# Tuning a nanobody against a bacterial acetyltransferase

The surface this binder covered was a β-strand lying beside an α-helix, on a GCN5-related N-acetyltransferase from Pedosphaera parvula. The strand offered backbone hydrogen bonds, leucines formed a greasy patch between strand and helix, and charged residues lined the rim. The binder was a 125-residue nanobody that met this surface mainly through its CDR2 and CDR3 loops.

Target sequence: MIAAELRTRIEAFNERVVGALNTREIVLTVRDDAGNLIAGLTGEMFWNVLHVDVLWVDENHRDKNHGTELLKHAEHLAADQSCEAVYLSTFGFQAPGFYSKQGYNVIGDLPDVPKHSMRRWFWKRLPSPAV

Starting nanobody: DVQLVESGGGLVNPGGSLRLSCAASGRILSGYPIGWFRQAPGKEREFVVAILGSITAHDAVSLEGRFTISRDNAKNTVYLQINSLRPEDTAVYYCASNLGKLPAWPDGGRESDYWGQGTLVTVSS

In silico complex, binder last:
């Protein structure tokens, strides 16, 4: 109740200053011939940015470039919707090197979250769409 | 140029399933992005699902899992399997392509240059 009200109040202020949020979700999936989910990406676009929330690839399928292909398609979809950047975070115990290889730049780290790891934020500037 | 023809619509009970087909002629669609759209009576056309090579895209999480897209390159045909049909799925279903670009979102539908004429799905209440 109060948490939702507070969110509404700050969002109303933000809209007056920078325009409507107009959040658009994206969901990308890869399935095998039997219909089993083997990889997926979720995220949301708002203002001029894509936030990637989940990128998951089944353990037995990780050598097949699904993560790269999903991220690349999400970037293309975001650019087509006039997004200028993509951002995300990942943890050190996951695969942060993957995003560096995809051309993402580190914004910063939150050290020891979780203990003995870190949370790393990445971003990448998207090319302008062809006009 | 390409012509797209949808088929497979009909009257179905709630909870049932249908498979829609989008047959193409005039050009081979293998490898090109194909999207499915629907328009319910009195509503705007909305994006349902697209196939992007091996990737499927939805812009509504509630549609994920019930709508499965597949492609048969030998028949130059894309299919839409609709499961667990609900009365709110009643609509004319269209397939579309722009033949050379990754599909933008449906509201960027100006990028879909080729549209079929649609097939009606009616889910009884």
């Amino acid at each position: 109740m109060i948490a939702a009200e507070l969110r509404t109040r700050i969002e109303a202020f933000n809209e007056r200053v920078v325009g409507a949020l107009n959040t658009r979700e994206i969901v990308l999936t890869v399935r095998d011939d039997a219909g089993n989910l083997i990889a997926g990406l979720t995220g949301e676009m708002f203002w001029n940015v894509l936030h990637v929330d989940v990128l998951w690839v089944d353990e037995n399928h990780r050598d097949k470039n699904h993560g790269t292909e999903l991220l690349k398609h999400a970037e293309h979809l975001a650019a087509d919707q006039s997004c200028e950047a993509v951002y995300l975070s990942t943890f050190g115990f996951q695969a942060p090197g993957f995003y560096s290889k995809q051309g993402y730049n580190v914004i910063g780290d939150l050290p020891d979250v979780p203990k003995h790891s870190m949370r790393r934020w990445f971003w990448k500037r998207l090319p302008s769409p062809a006009v | 140029d390409v012509q797209l023809v949808e088929s497979g619509g009909g009257l179905v009970n709630p909870g049932g399933s249908l498979r829609l087909s989008c047959a193409a002629s005039g050009r081979i669609l293998s490898g090109y992005p194909i999207g499915w759209f629907r328009q319910a009576p009195g509503k705007e056309r909305e994006f349902v699902v697209a196939i992007l090579g091996s990737i499927t895209a939805h812009d509504a999480v509630s549609l994920e899992g019930r709508f499965t897209i597949s492609r048969d390159n030998a028949k130059n045909t894309v299919y839409l399997q609709i499961n667990s049909l609900r009365p709110e799925d009643t609509a004319v279903y269209y397939c579309a392509s722009n033949l050379g670009k990754l599909p933008a979102w449906p509201d960027g539908g100006r990028e879909s240059d080729y549209w079929g004429q649609g097939t009606l799905v009616t889910v009884s209440s």

Nanobody positions are numbered straight along the chain, without an antibody scheme. All structures and binding changes here were computed, and none was measured.

In the starting model, the binder's T56 and H58 made backbone hydrogen bonds with target T29 and V27, as neighbouring strands do in a sheet. Also in CDR2, I55 nestled among target L28, E69, L70 and H73, L52 leaned on target H73, and D59 formed a salt bridge with target R24. Framework residue E64 paired with target R31. From CDR3, L102 met target H73, and W105 lay against target R24, I26 and L77. Each design below was compared with its parent, the best design up to that point.

1. As a variant of the starting nanobody, I55Y with T56L and W105Q was predicted to be a far weaker binder. The mutations changed two well-packed side chains and a strand-pairing position at once. The variant could not be placed reliably on the target, so the damage could not be traced, and the parent stayed.

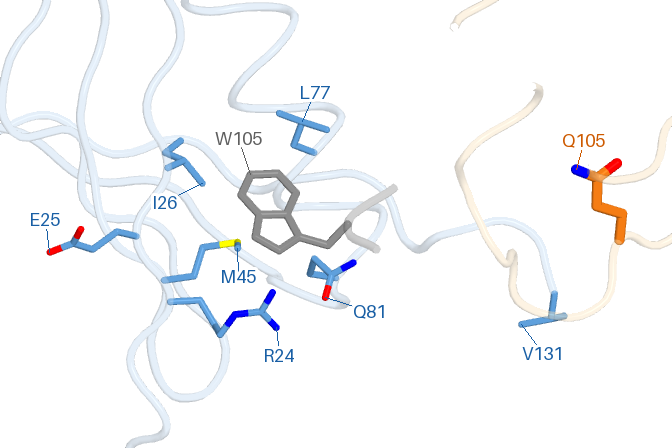
W105Q laid onto the parent's pose near target R24, I26 and L77, with the old side chain gray, the new one orange and target residues blue. In every panel, a dashed line is a polar contact in that particular model; a bond that most other predictions lack is treated as absent in the text.

2. What A57P with A104E did to modelled binding was reduce it sharply. Binder A57 had only grazed target V27 and L28, and A104, in CDR3, had grazed target Q81. No dependable pose emerged. A proline between two strand-pairing residues may have distorted the backbone, though the glutamate could share the blame.

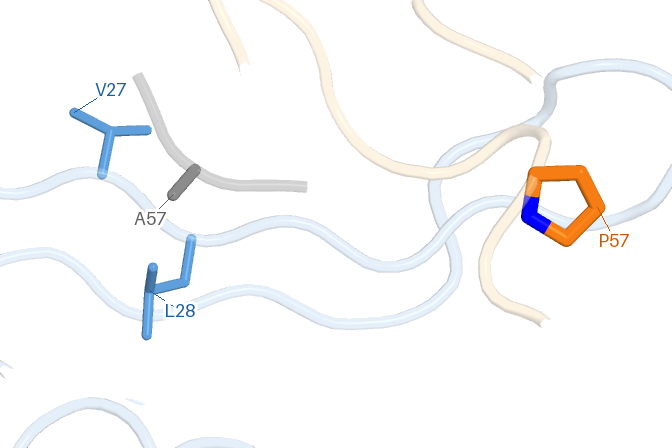
A57P laid onto the parent's pose, beside target V27 and L28.

3. With A104T on the binder, predicted affinity roughly matched the parent's. The alanine's faint touch on target Q81 gave way to a threonine with no lasting contact, and the mutation was not kept.

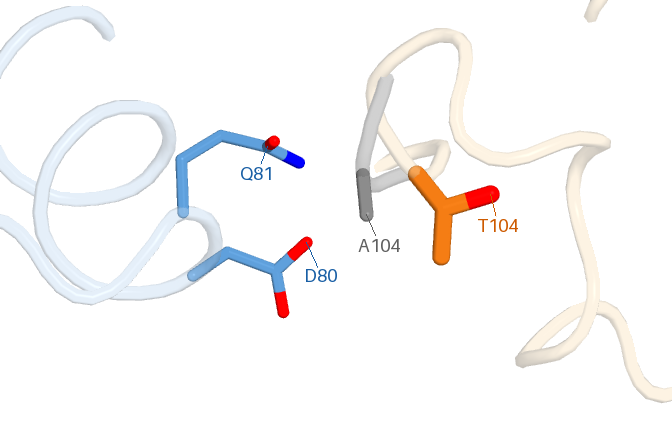
A104T near target D80 and Q81.

4. According to the prediction, P103F with A104Y made the binder better at holding the target. Where the proline had made no consistent contact, F103 rested on target L28, while Y104 reached target R24 and L77. Binder H58 also gained contact with target T29. The two CDR3 rings plausibly covered hydrophobic surface that the smaller residues had left open. This design became the parent.

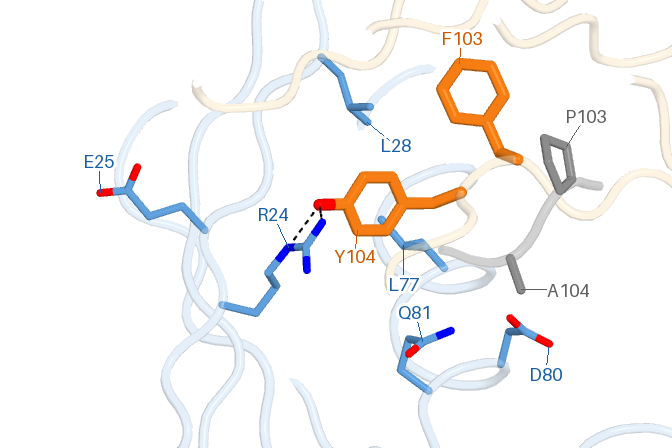
P103F and A104Y with target R24, L28 and L77.

5. As a variant of this new parent, Y104L was predicted to be about equally effective. The leucine gave up the tyrosine's contacts with target R24 and L77 at no evident cost. That hinted that F103 mattered more in the previous pair, although it was never tested alone. Y104 stayed.

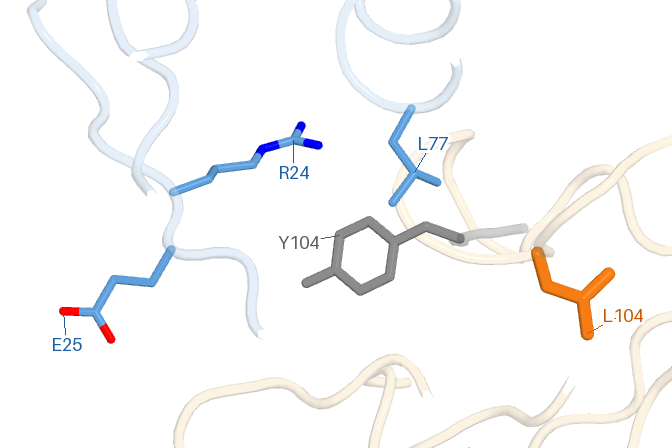
Y104L beside target R24, E25 and L77.

6. What T56L, D59I and Y104A did together was greatly reduce computed binding. They removed the charge that paired with target R24 and the ring that lay on target R24 and L77, and put a larger side chain opposite target T29. With no trustworthy pose, the lost salt bridge was only one suspect.

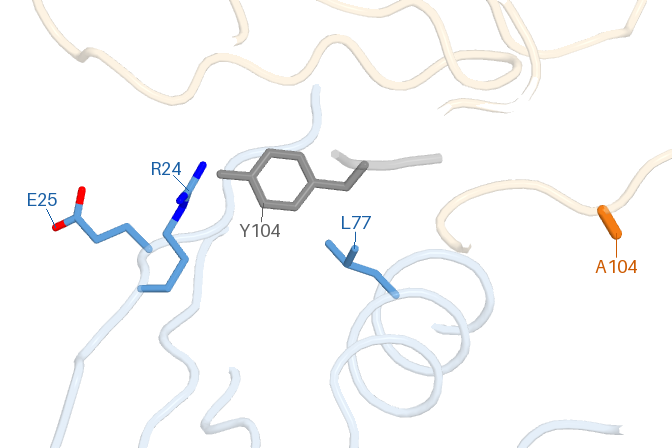
Y104A laid onto the parent's pose, near target R24, E25 and L77.

7. With I28S, Y104L and P106V on the binder, predicted affinity fell far below the parent's. Binder position 28, in CDR1, had no stable target contact before or after. L104 only brushed target D80, and V106 lay on target Q81, whereas the proline had skimmed target R24. Since Y104L alone had been neutral, the other mutations or the combination probably did the harm, perhaps by changing loop shape.

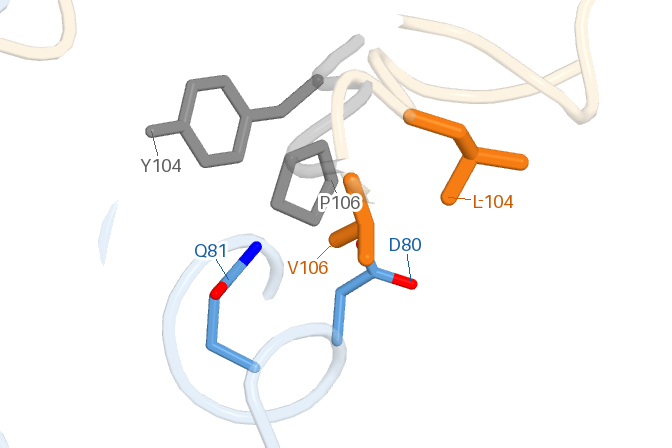
Y104L and P106V near target D80 and Q81, with the parent laid onto the new pose.

8. According to the prediction, L102V with P106V made the binder worse at holding the target. Binder L102 had no settled contact in this parent's model, yet V102 met target H73, H76 and L77, while V106 lightly touched target R24 and Q81. These contacts did not explain the loss. Both designs carrying P106V fared poorly, so the proline's rigidity may have helped organize CDR3.

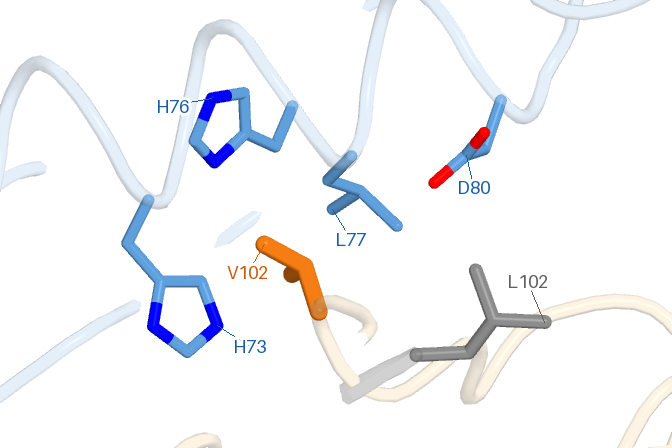
L102V with target H73, H76, L77 and D80.

9. As a variant of the parent, D59F was predicted to be a much weaker binder. This single mutation replaced the carboxylate facing target R24 with a bulky, uncharged ring, and the model found no convincing pose. The salt bridge looked like an anchor for CDR2.

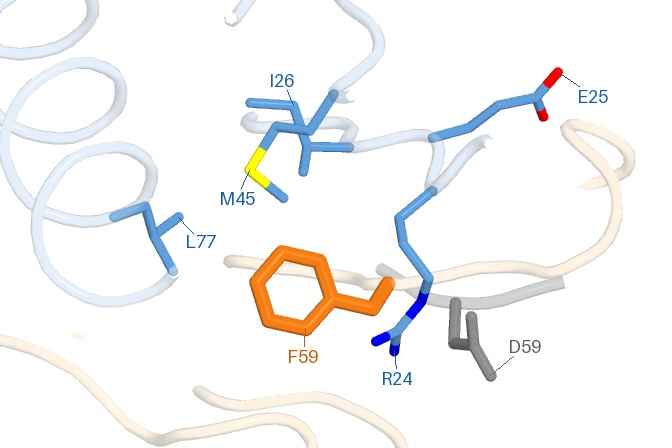
D59F with target R24, I26, M45 and L77.

10. What S54T did to modelled binding was essentially nothing. Both side chains at this CDR2 position only skimmed target T29, V30 and R31, with a further light touch shifting from target E69 to H66. Binder Y104 picked up contact with target D80, but the parent stayed.

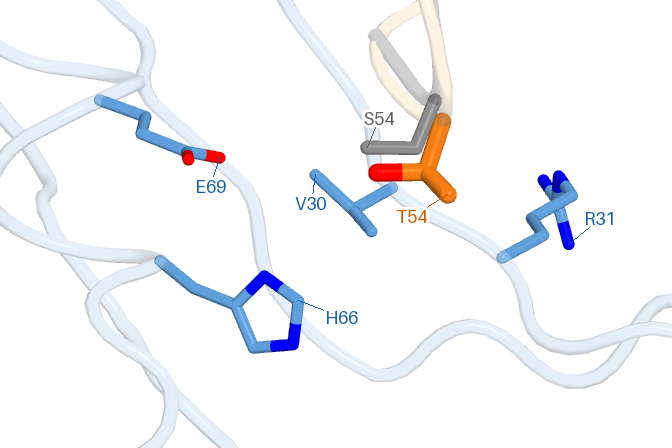
S54T near target V30, R31, H66 and E69.

11. With D59H on the binder, predicted affinity decreased. The histidine made no lasting contact where the aspartate had bridged to target R24. The loss was milder than with phenylalanine, but both results suggested that this spot called for a negative charge.

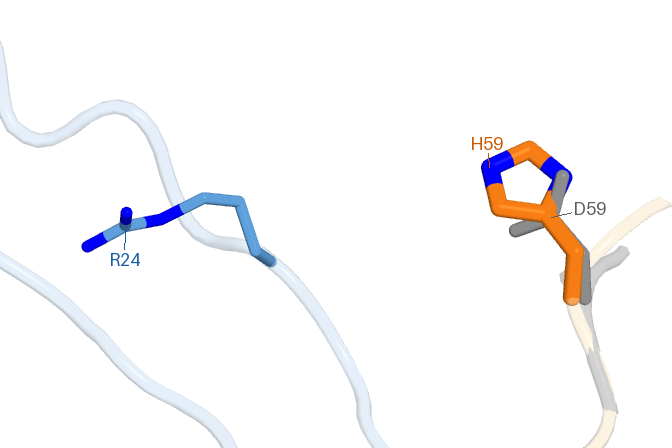
D59H beside target R24.

12. According to the prediction, T56A made the binder better at holding the target. The hydrogen bond with target T29 survived, since it used only backbone atoms, and binder P106 settled against target R24. The contacts gave no clear cause, but a small side chain may have fitted more easily, consistent with the poor showing of both designs containing T56L. T56A was carried forward.

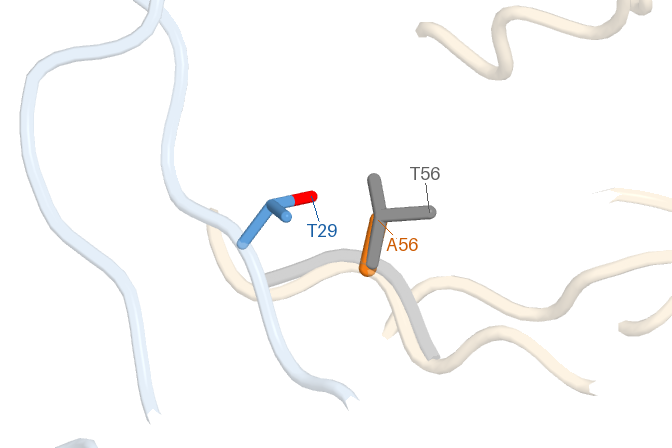
T56A beside target T29.

13. As a variant of the updated parent, A57G with Y104K was predicted to be a weaker binder. Binder Y104 had made only glancing contacts in this parent, and K104 formed a salt bridge with target D80. G57 kept the alanine's light touch on target V27 and L28. Glycine may have loosened the paired strand by more than the new bridge repaid, though neither mutation was tested separately.

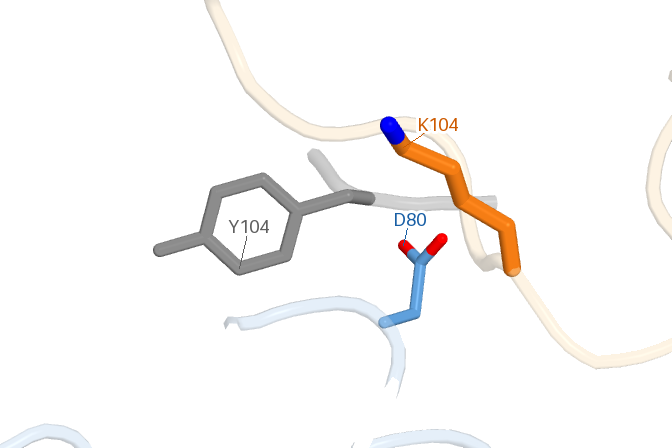
Y104K and target D80, with the parent laid onto the new pose.

14. What A57L, L102Y and D107F did to computed binding was improve it. L57 pressed against target L28 and L77, where alanine had hardly reached the surface. Y102 kept contact with target H76 but not L77, and F107 found no regular partner. Binder F103 gained target H73, while P106 lost its packing against target R24. Better filling of the leucine patch was a plausible reason, but no mutation was isolated. All three were kept.

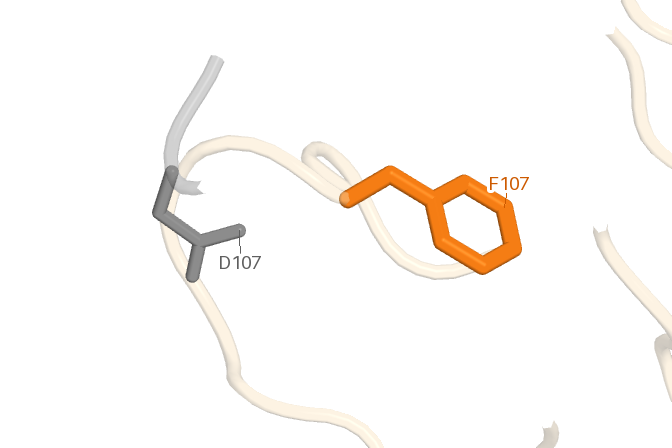
D107F, with the parent laid onto the new pose and no target residue close enough to draw.

15. With L29I, S54N and W105G on the binder, predicted affinity was about level with the parent's. Binder position 29, in CDR1, remained without a stable contact, N54 rested on target V30, and Y102 gained a hydrogen bond to target H76. W105 had by now only grazed target R24 and L77, and G105 made a backbone hydrogen bond to target D80, which may explain why so large a ring could go. The mutations were not kept.

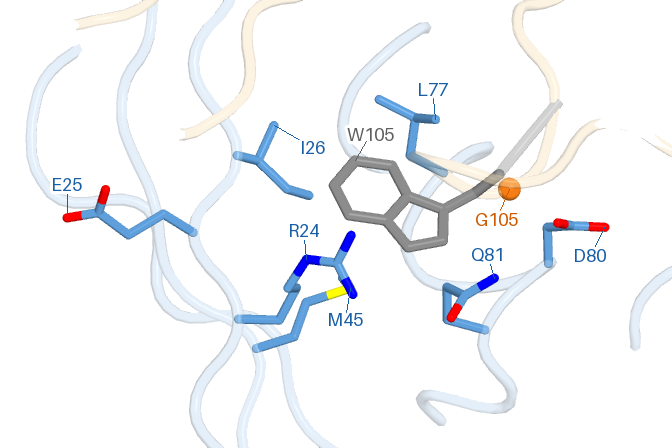
W105G near target R24, L77 and D80.

The best design overall was number 14, carrying T56A, A57L, L102Y, P103F, A104Y and D107F. It was predicted to bind far better than the starting nanobody, and its interface was modelled with confidence.

Final nanobody: DVQLVESGGGLVNPGGSLRLSCAASGRILSGYPIGWFRQAPGKEREFVVAILGSIALHDAVSLEGRFTISRDNAKNTVYLQINSLRPEDTAVYYCASNLGKYFYWPFGGRESDYWGQGTLVTVSS

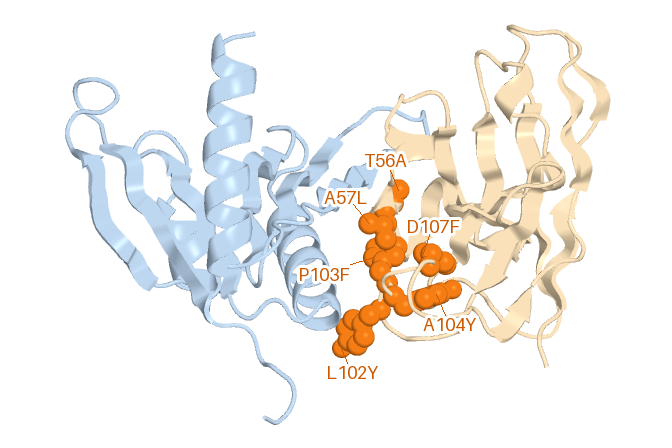
The final complex, with the target pale blue, the binder pale orange and the side chains that differ from the start as orange spheres.

So what did this target want? The predictions favored a CDR2 whose backbone paired with target T29 and V27 through binder positions 56 and 58, with a small side chain at 56 and an aspartate at 59 facing target R24. They favored hydrophobic cover for target L28, L70, H73 and L77, supplied by binder L52, I55, L57 and F103. Around that core in the final model, binder Y102 met target H76, framework L63 met target V27, and binder R110 formed a salt bridge with target D80. Binder positions 54 and 104 tolerated some variation.

The clearest thing to avoid was replacing binder D59 with an uncharged ring. More tentatively, because these mutations came in combinations, the predictions disfavored leucine at binder position 56, proline or glycine at 57, and valine in place of P106.